# Side-chain changes in a minibinder against a NIPSNAP domain-containing protein

The target was a NIPSNAP domain-containing protein from the TACK group.

Target sequence: MLYIFNFNLKEYKVMEYQKFIKENEKTMVEHAPKGWKYMGTYFYVLGFGPYTAAQFWEISDYADFDTFRNHEDPTWLKLMERSMEFGTPEPTPAWLLREAGDTKITEPKKKP

Starting binder sequence: SDYDNEVIQNVFIRRRNPQGEEKRKLLPIIISADLSPEERVEEIYRRVAKLGEKDGWELIRIL

A model of the two together, with the target as the first chain:
Amino acid sequence: MLYIFNFNLKEYKVMEYQKFIKENEKTMVEHAPKGWKYMGTYFYVLGFGPYTAAQFWEISDYADFDTFRNHEDPTWLKLMERSMEFGTPEPTPAWLLREAGDTKITEPKKKP
Amino acid sequence: SDYDNEVIQNVFIRRRNPQGEEKRKLLPIIISADLSPEERVEEIYRRVAKLGEKDGWELIRIL
């Protein structure tokens, strides 16, 4: 499953945010919740999104949210707090996506 | 599936433990996409208020 954390950056803070991610990305990964695989931080370009940026994480199933909500690592929480300083104050939703495998046509009907 | 009509709103919450030490937590709240943005914020306030009554958590910020 793919977890997408969307956010809006203050216009004048985009370059500072890029530097923050470059300097802290390894530490963020090292202190992240178990089962959460960092896939990268991306900017929406050409108006192709309702937000400025998104951070992508891969998880295995819904139980990984138990690990997330119980994650009290002080380095992790401090990095999340610092990252919000670059953002606009308006709330933005996160998205959880699963593979559309259940919607695929898998096999034709077998004749009797 | 119910998952097709839901979004996640992350909140930052805090409390003091019995020793007076401040603890912080990042909490994902799964909430209906059928609610307007304003209704989602009100629902988050209600859910965090219940955590405050039970366990002393208070809201710092809705992400």

All structures and binding effects described here were computed, and would need to be confirmed by experiment.

## Design 1: Ile30Phe

Ile30Phe, compared with the starting binder, gave stronger predicted binding. Ile30, in the binder's second strand, had made no stable contact with the target, whereas the phenylalanine rested against target Phe65. The larger aromatic side chain probably extended the hydrophobic patch that binder Ile8 and Pro28 had formed around this helical residue. This design became the baseline, the best design so far and the parent of the next.

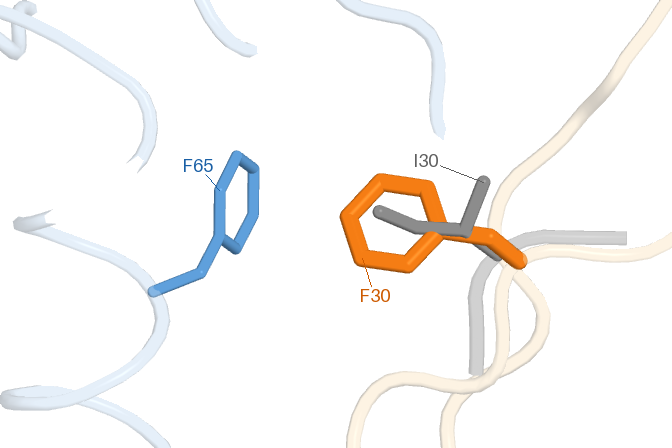
Ile30Phe beside target Phe65, with the old side chain in gray, the new one in orange and target residues in blue. Each close-up shows one of several predicted models, with close polar atoms joined by dashes; the text goes by what most predictions agree on, which may be fewer bonds.

## Design 2: Ile8Met + Asn10Val

Carrying Ile8Met + Asn10Val, the binder was predicted to attach much less firmly. Both positions lay in its first strand. Ile8 had nestled against target Tyr3, Phe65 and Ala94 and shared a backbone hydrogen bond with Ala94, while Asn10 had hydrogen-bonded to target Tyr3. The variant could not be placed reliably on the target. Methionine lacks isoleucine's strand-favoring branched shape and valine has no polar side-chain group, so either could have been responsible. Neither was kept.

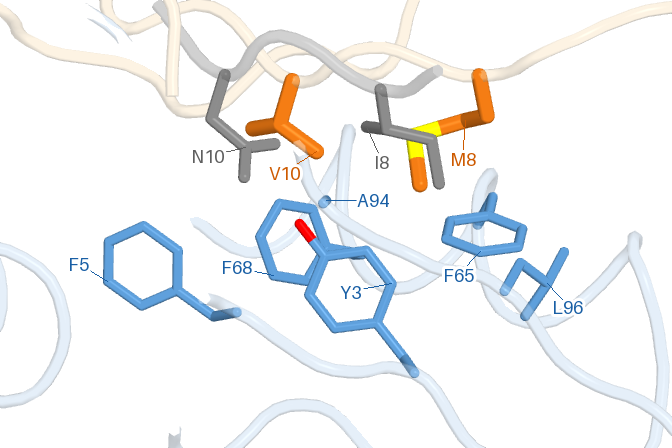
Ile8Met + Asn10Val with target Tyr3, Phe5, Phe65, Phe68, Ala94 and Leu96.

## Design 3: Tyr3Glu + Gln9Ala

With Tyr3Glu + Gln9Ala, the modelled complex seemed more loosely bound. Binder position 3, in a loop, had no lasting target contact in either the baseline or the variant. In the first strand, Gln9 had hydrogen-bonded to the backbone of target Thr92, which alanine's methyl group could not do. That loss was a plausible cause, although an indirect effect of the glutamate could not be excluded. The baseline stood.

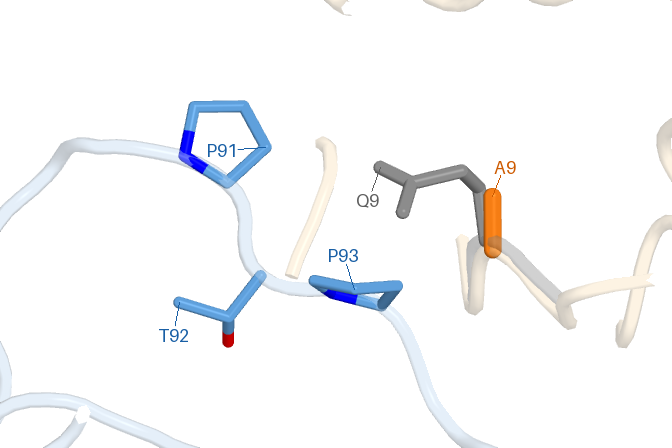
Gln9Ala with target Pro91, Thr92 and Pro93.

## Design 4: Lys23Thr

With Lys23Thr introduced, the computed affinity held roughly steady. Lys23, in the binder's second strand, had formed a salt bridge with Glu72 in a target loop, and the short, neutral threonine only grazed that residue. The salt bridge therefore appeared to contribute little, as is common for charge pairs that compete with water. Lys23 was retained.

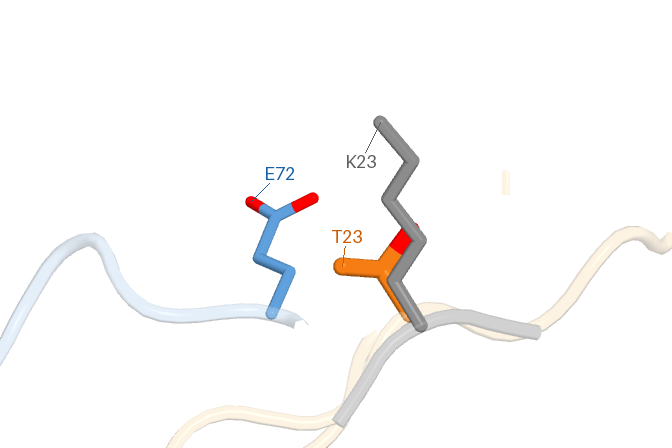
Lys23Thr beside target Glu72.

## Design 5: Phe12Arg + Arg24Asp

Phe12Arg + Arg24Asp, set against the baseline, gave far weaker predicted binding. Phe12, in the binder's first strand, had lain along a target helix at Met80, Glu81 and Met84, and Arg24, in the second, had formed a salt bridge with Glu81. No dependable bound arrangement emerged for the variant. The changes would put a charge against the target's methionines and an acid near its glutamate, both plausibly unfavorable. Both were discarded.

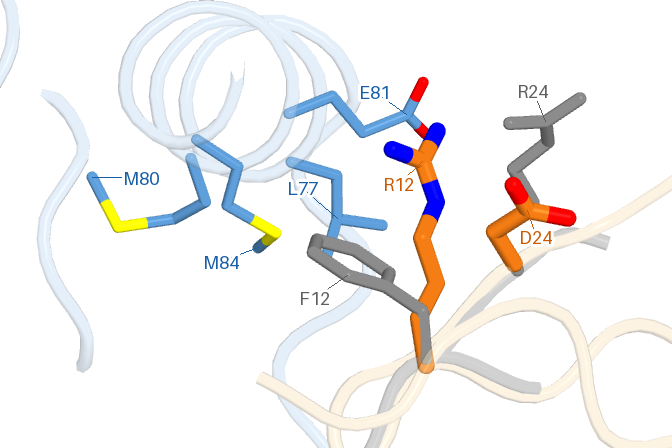
Phe12Arg + Arg24Asp laid onto the earlier design's pose, with target Leu77, Met80, Glu81 and Met84.

## Design 6: Lys25Arg + Pro37Leu

Carrying Lys25Arg + Pro37Leu, the binder was expected to attach more firmly. In its second strand, Lys25 had only brushed target Arg69, Asn70 and Leu77. Arginine, with its broad guanidinium group, made a hydrogen bond to Asn70 and a salt bridge with Glu72. In the binder's helix, Pro37 had made no consistent contact, but leucine reached Glu90 and Pro91 in a target loop. Either the polar bonds or the added nonpolar contact could have produced the gain, and both changes entered the baseline.

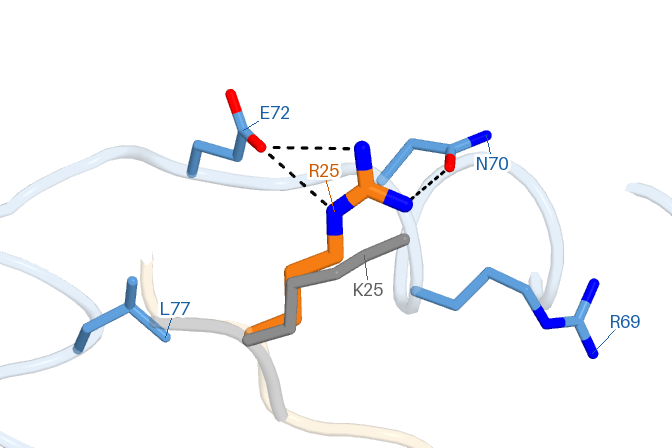
Lys25Arg with target Arg69, Asn70, Glu72 and Leu77.

## Design 7: Phe12Asn + Leu63Glu

With Phe12Asn + Leu63Glu, the complex seemed far more loosely bound in the prediction. Binder Phe12 had covered target Leu77, Met80, Glu81 and Met84. Leu63, the binder's last residue, had touched target Phe5 and Met84 and shared a backbone hydrogen bond with Thr92. The variant's position on the target was uncertain. Polar side chains probably could not replace hydrophobic ones on this largely nonpolar surface, though their separate effects were unknown. The baseline was unchanged.

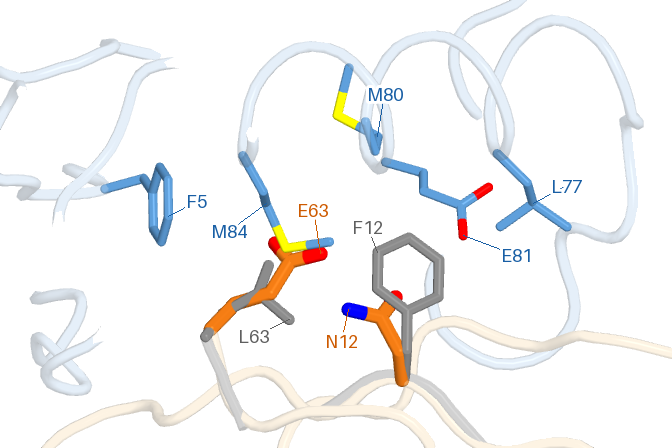
Phe12Asn + Leu63Glu laid onto the earlier design's pose, with target Phe5, Leu77, Met80, Glu81 and Met84.

## Design 8: Asp4Asn + Arg61Val

With Asp4Asn + Arg61Val introduced, the predicted affinity fell sharply. Binder loop position 4 had no persistent target contact before or after, and position 61, in the third strand, leaned on target Met84 as either arginine or valine. The contacts thus did not explain the loss. Each change removed a charge, so an effect on the binder's own fold was possible but unproven. Neither was carried forward.

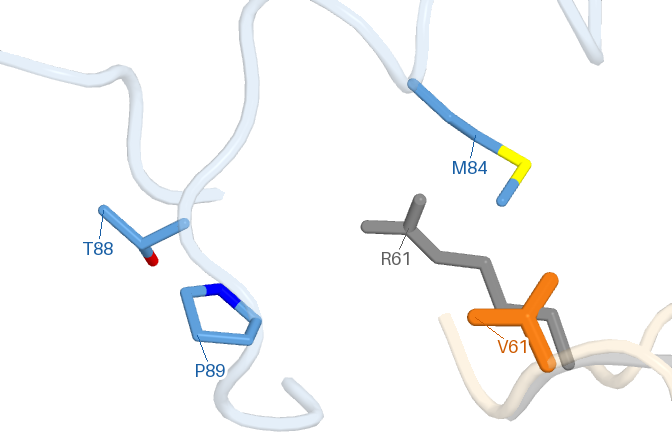
Arg61Val with target Met84, Thr88 and Pro89.

## Design 9: Leu26Ile + Leu63Met

Leu26Ile + Leu63Met, relative to the baseline, gave stronger computed binding. In the binder's second strand, Leu26 had contacted target Phe68, and isoleucine additionally reached Leu77 and Met80. At the binder's terminus, methionine kept the Met84 contact and the backbone hydrogen bond with target Thr92, but lost the contact with Phe5. Binder Arg25 also settled against target Asn70. A better hydrophobic fit at position 26 was a reasonable explanation, although that change was not tested alone. The pair joined the baseline.

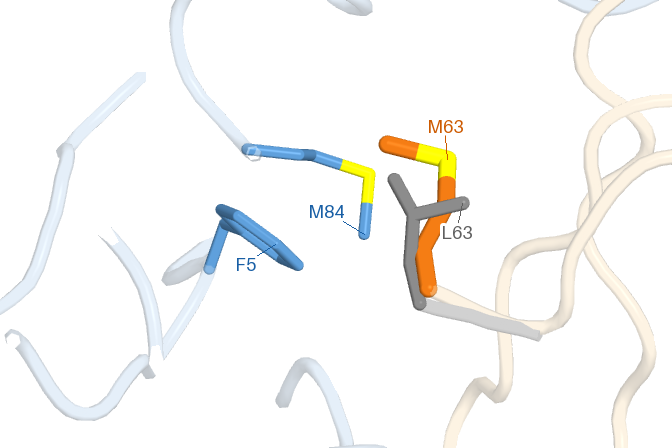
Leu63Met with target Phe5 and Met84.

## Design 10: Asn10Pro + Leu27Glu

Carrying Asn10Pro + Leu27Glu, the binder was predicted to attach less firmly. Proline at binder position 10 traded the hydrogen bond to target Tyr3 for contact with Phe5, and binder Ile8 gained contact with target Leu96. In the second strand, Glu27 lay against target Arg69 as leucine had, and added a salt bridge. However, binder Arg25 lost its hydrogen bond to Asn70 and its close fit against Asn70 and Glu72, and approached the like-charged Arg69. These losses, and proline's poor suitability for strands, may have outweighed the gains. Both changes were dropped.

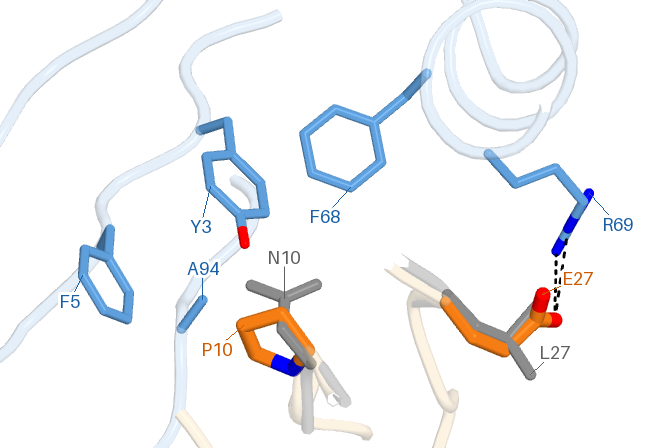
Asn10Pro + Leu27Glu with target Tyr3, Phe5, Phe68, Arg69 and Ala94.

## Design 11: Lys23Arg + Leu27Glu

With Lys23Arg + Leu27Glu, the modelled complex seemed about as tightly bound. Binder Arg23 preserved the salt bridge with target Glu72, Glu27 again paired with target Arg69, and binder Asn10 gained contact with target Phe68. Binder Arg25 once more lost its hydrogen bond to Asn70 and its close fit against Asn70 and Glu72, perhaps cancelling the new charge pair. The result pointed to Asn10Pro as the main liability in design 10, unless Arg23 was compensating here. The baseline remained in place.

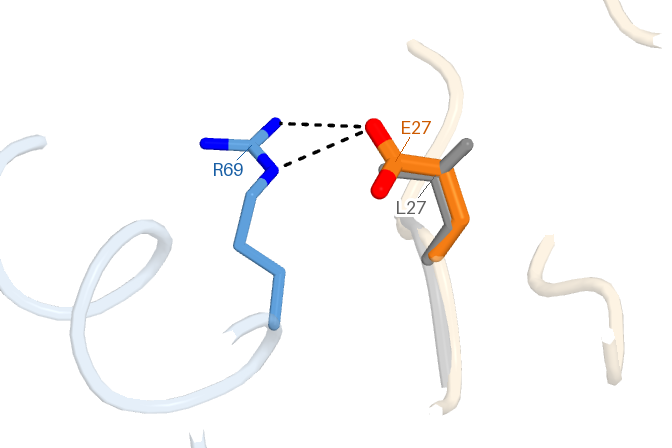
Leu27Glu beside target Arg69.

## Design 12: Gln9Thr + Leu27Tyr

With Gln9Thr + Leu27Tyr introduced, the expected affinity fell. In this baseline, binder Gln9 lightly touched target Pro91, Thr92 and Pro93, and the shorter threonine skimmed only Pro91. Binder Tyr27 lay against target Arg69 much as leucine had, and binder Asn10 gained contact with target Phe68. These small differences did not clearly account for the result, although design 3 had also lost ground with a shorter residue at position 9. Neither change was adopted.

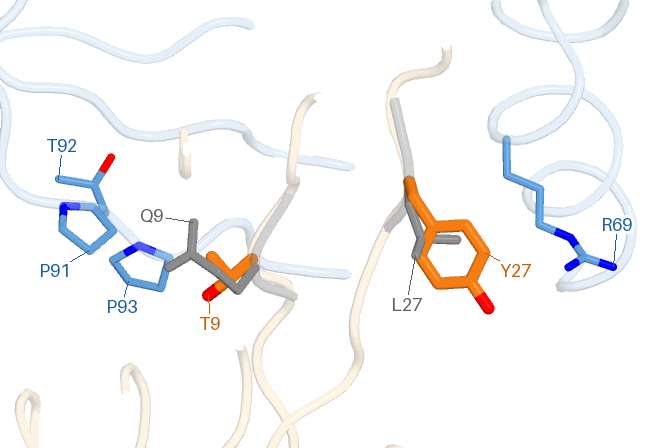
Gln9Thr + Leu27Tyr with target Arg69, Pro91, Thr92 and Pro93.

## Design 13: Arg25Lys + Met63Leu

Arg25Lys + Met63Leu, which restored two starting residues, gave weaker predicted binding than the baseline. Binder Lys25 gave up arginine's hydrogen bond to target Asn70 and salt bridge with Glu72, leaving only glancing contacts with Arg69, Asn70 and Leu77. Binder Leu63 matched methionine in touching target Met84 and bonding to the Thr92 backbone. Position 25 was thus the likelier source of the loss, consistent with design 6, though neither design isolated it. Arg25 and Met63 stayed.

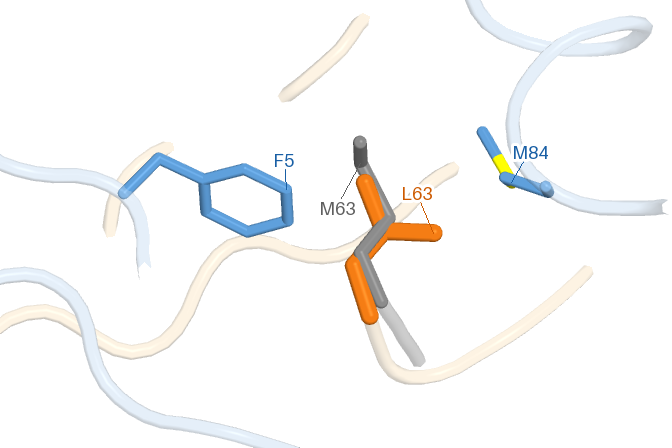
Met63Leu with target Phe5 and Met84.

## Design 14: Phe12Pro + Arg40Ala

Carrying Phe12Pro + Arg40Ala, the binder was computed to attach much less firmly. Binder Phe12 had rested on target Met80, Glu81 and Met84, while Arg40, in the binder's helix, had made only marginal contact with target Pro91 and Pro93. The variant had no trustworthy bound structure. Proline removed the aromatic ring and probably distorted the first strand, making it the more likely cause. The pair was rejected.

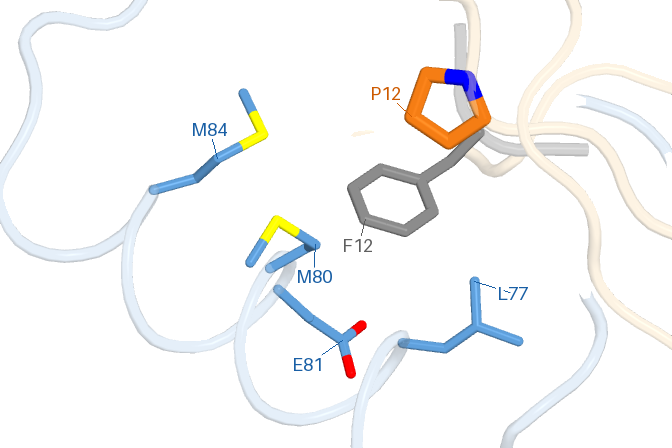
Phe12Pro laid onto the earlier design's pose, with target Leu77, Met80, Glu81 and Met84.

## Design 15: Val7Asn

With Val7Asn, the predicted complex seemed more loosely bound. Both side chains, in the binder's first strand, contacted target Pro93, but the variant lost the backbone hydrogen bond between binder Met63 and target Thr92. Asparagine is more polar than valine and less suited to strands, so it may have shifted the binder against this stretch of the target. Val7 was kept.

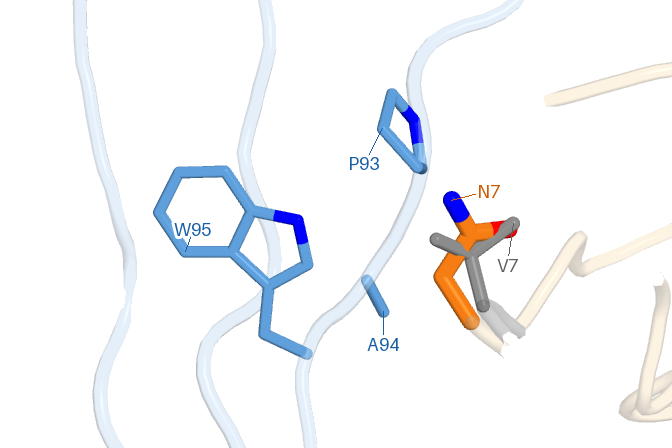
Val7Asn with target Pro93, Ala94 and Trp95.

## Design 16: Arg24Thr + Ile26Val

With Arg24Thr + Ile26Val introduced, the computed affinity fell. Binder Thr24 exchanged the salt bridge with target Glu81 for contact with Leu77. Binder Val26, one carbon smaller than isoleucine, still reached target Phe68 and Met80 but no longer Leu77. Either the lost charge pair or the reduced hydrophobic filling could have been responsible, and the baseline was retained.

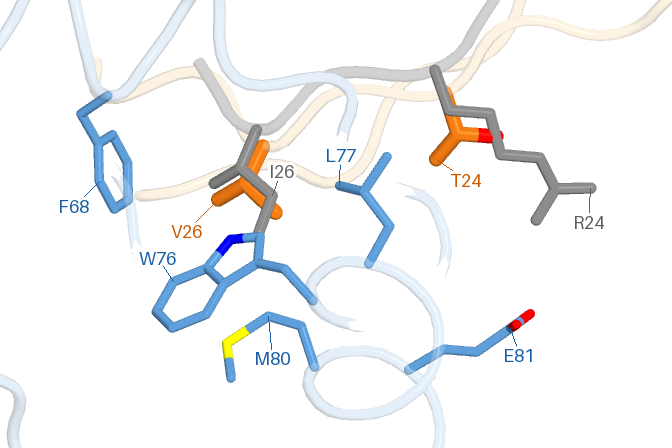
Arg24Thr + Ile26Val with target Phe68, Trp76, Leu77, Met80 and Glu81.

## Final design and target preferences

Design 9 was the best overall, carrying Lys25Arg + Leu26Ile + Ile30Phe + Pro37Leu + Leu63Met. Its interface was modelled with confidence, and its predicted binding was far stronger than that of the starting binder.

Final binder sequence: SDYDNEVIQNVFIRRRNPQGEEKRRILPIFISADLSLEERVEEIYRRVAKLGEKDGWELIRIM

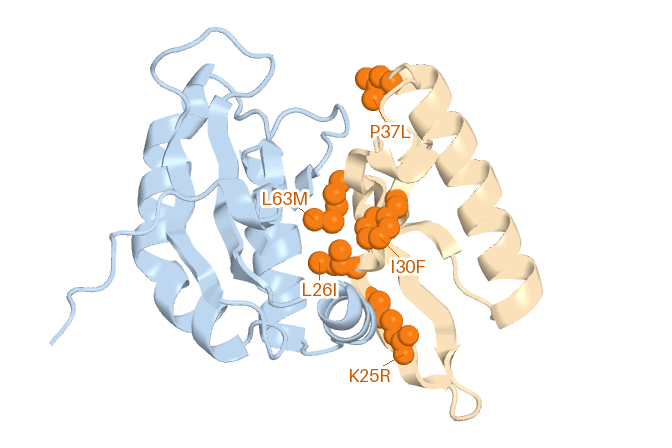
The final complex, with the target in pale blue, the binder in pale orange and the side chains that differ from the start as orange spheres.

The predictions favored broad hydrophobic coverage of the target's helices. Binder Ile8, Pro28 and Phe30 surrounded target Phe65, binder Ile26 spanned Phe68, Leu77 and Met80, and binder Phe12 and Met63 met at Met84. Along the target's Pro91 to Ala94 stretch, the favored design placed nonpolar Val7, Leu37 and Ile62 against the prolines and made backbone hydrogen bonds through Ile8 and Met63.

Among polar binder residues, the predictions favored Arg25 toward target Asn70 and Glu72, Arg24 toward Glu81 and Asn10 toward target Tyr3, along with retention of Gln9 and Arg61, although all this evidence came from paired changes. Binder position 23 tolerated the loss of its salt bridge, and adding one at position 27 brought no net predicted gain.

The predictions argued most strongly against replacing binder Phe12, since all such variants, each with a second change, lacked a reliable bound structure. They also disfavored designs with proline in the first strand, asparagine at position 7, methionine at position 8, a smaller residue at position 26, or an acid at position 24 or 63.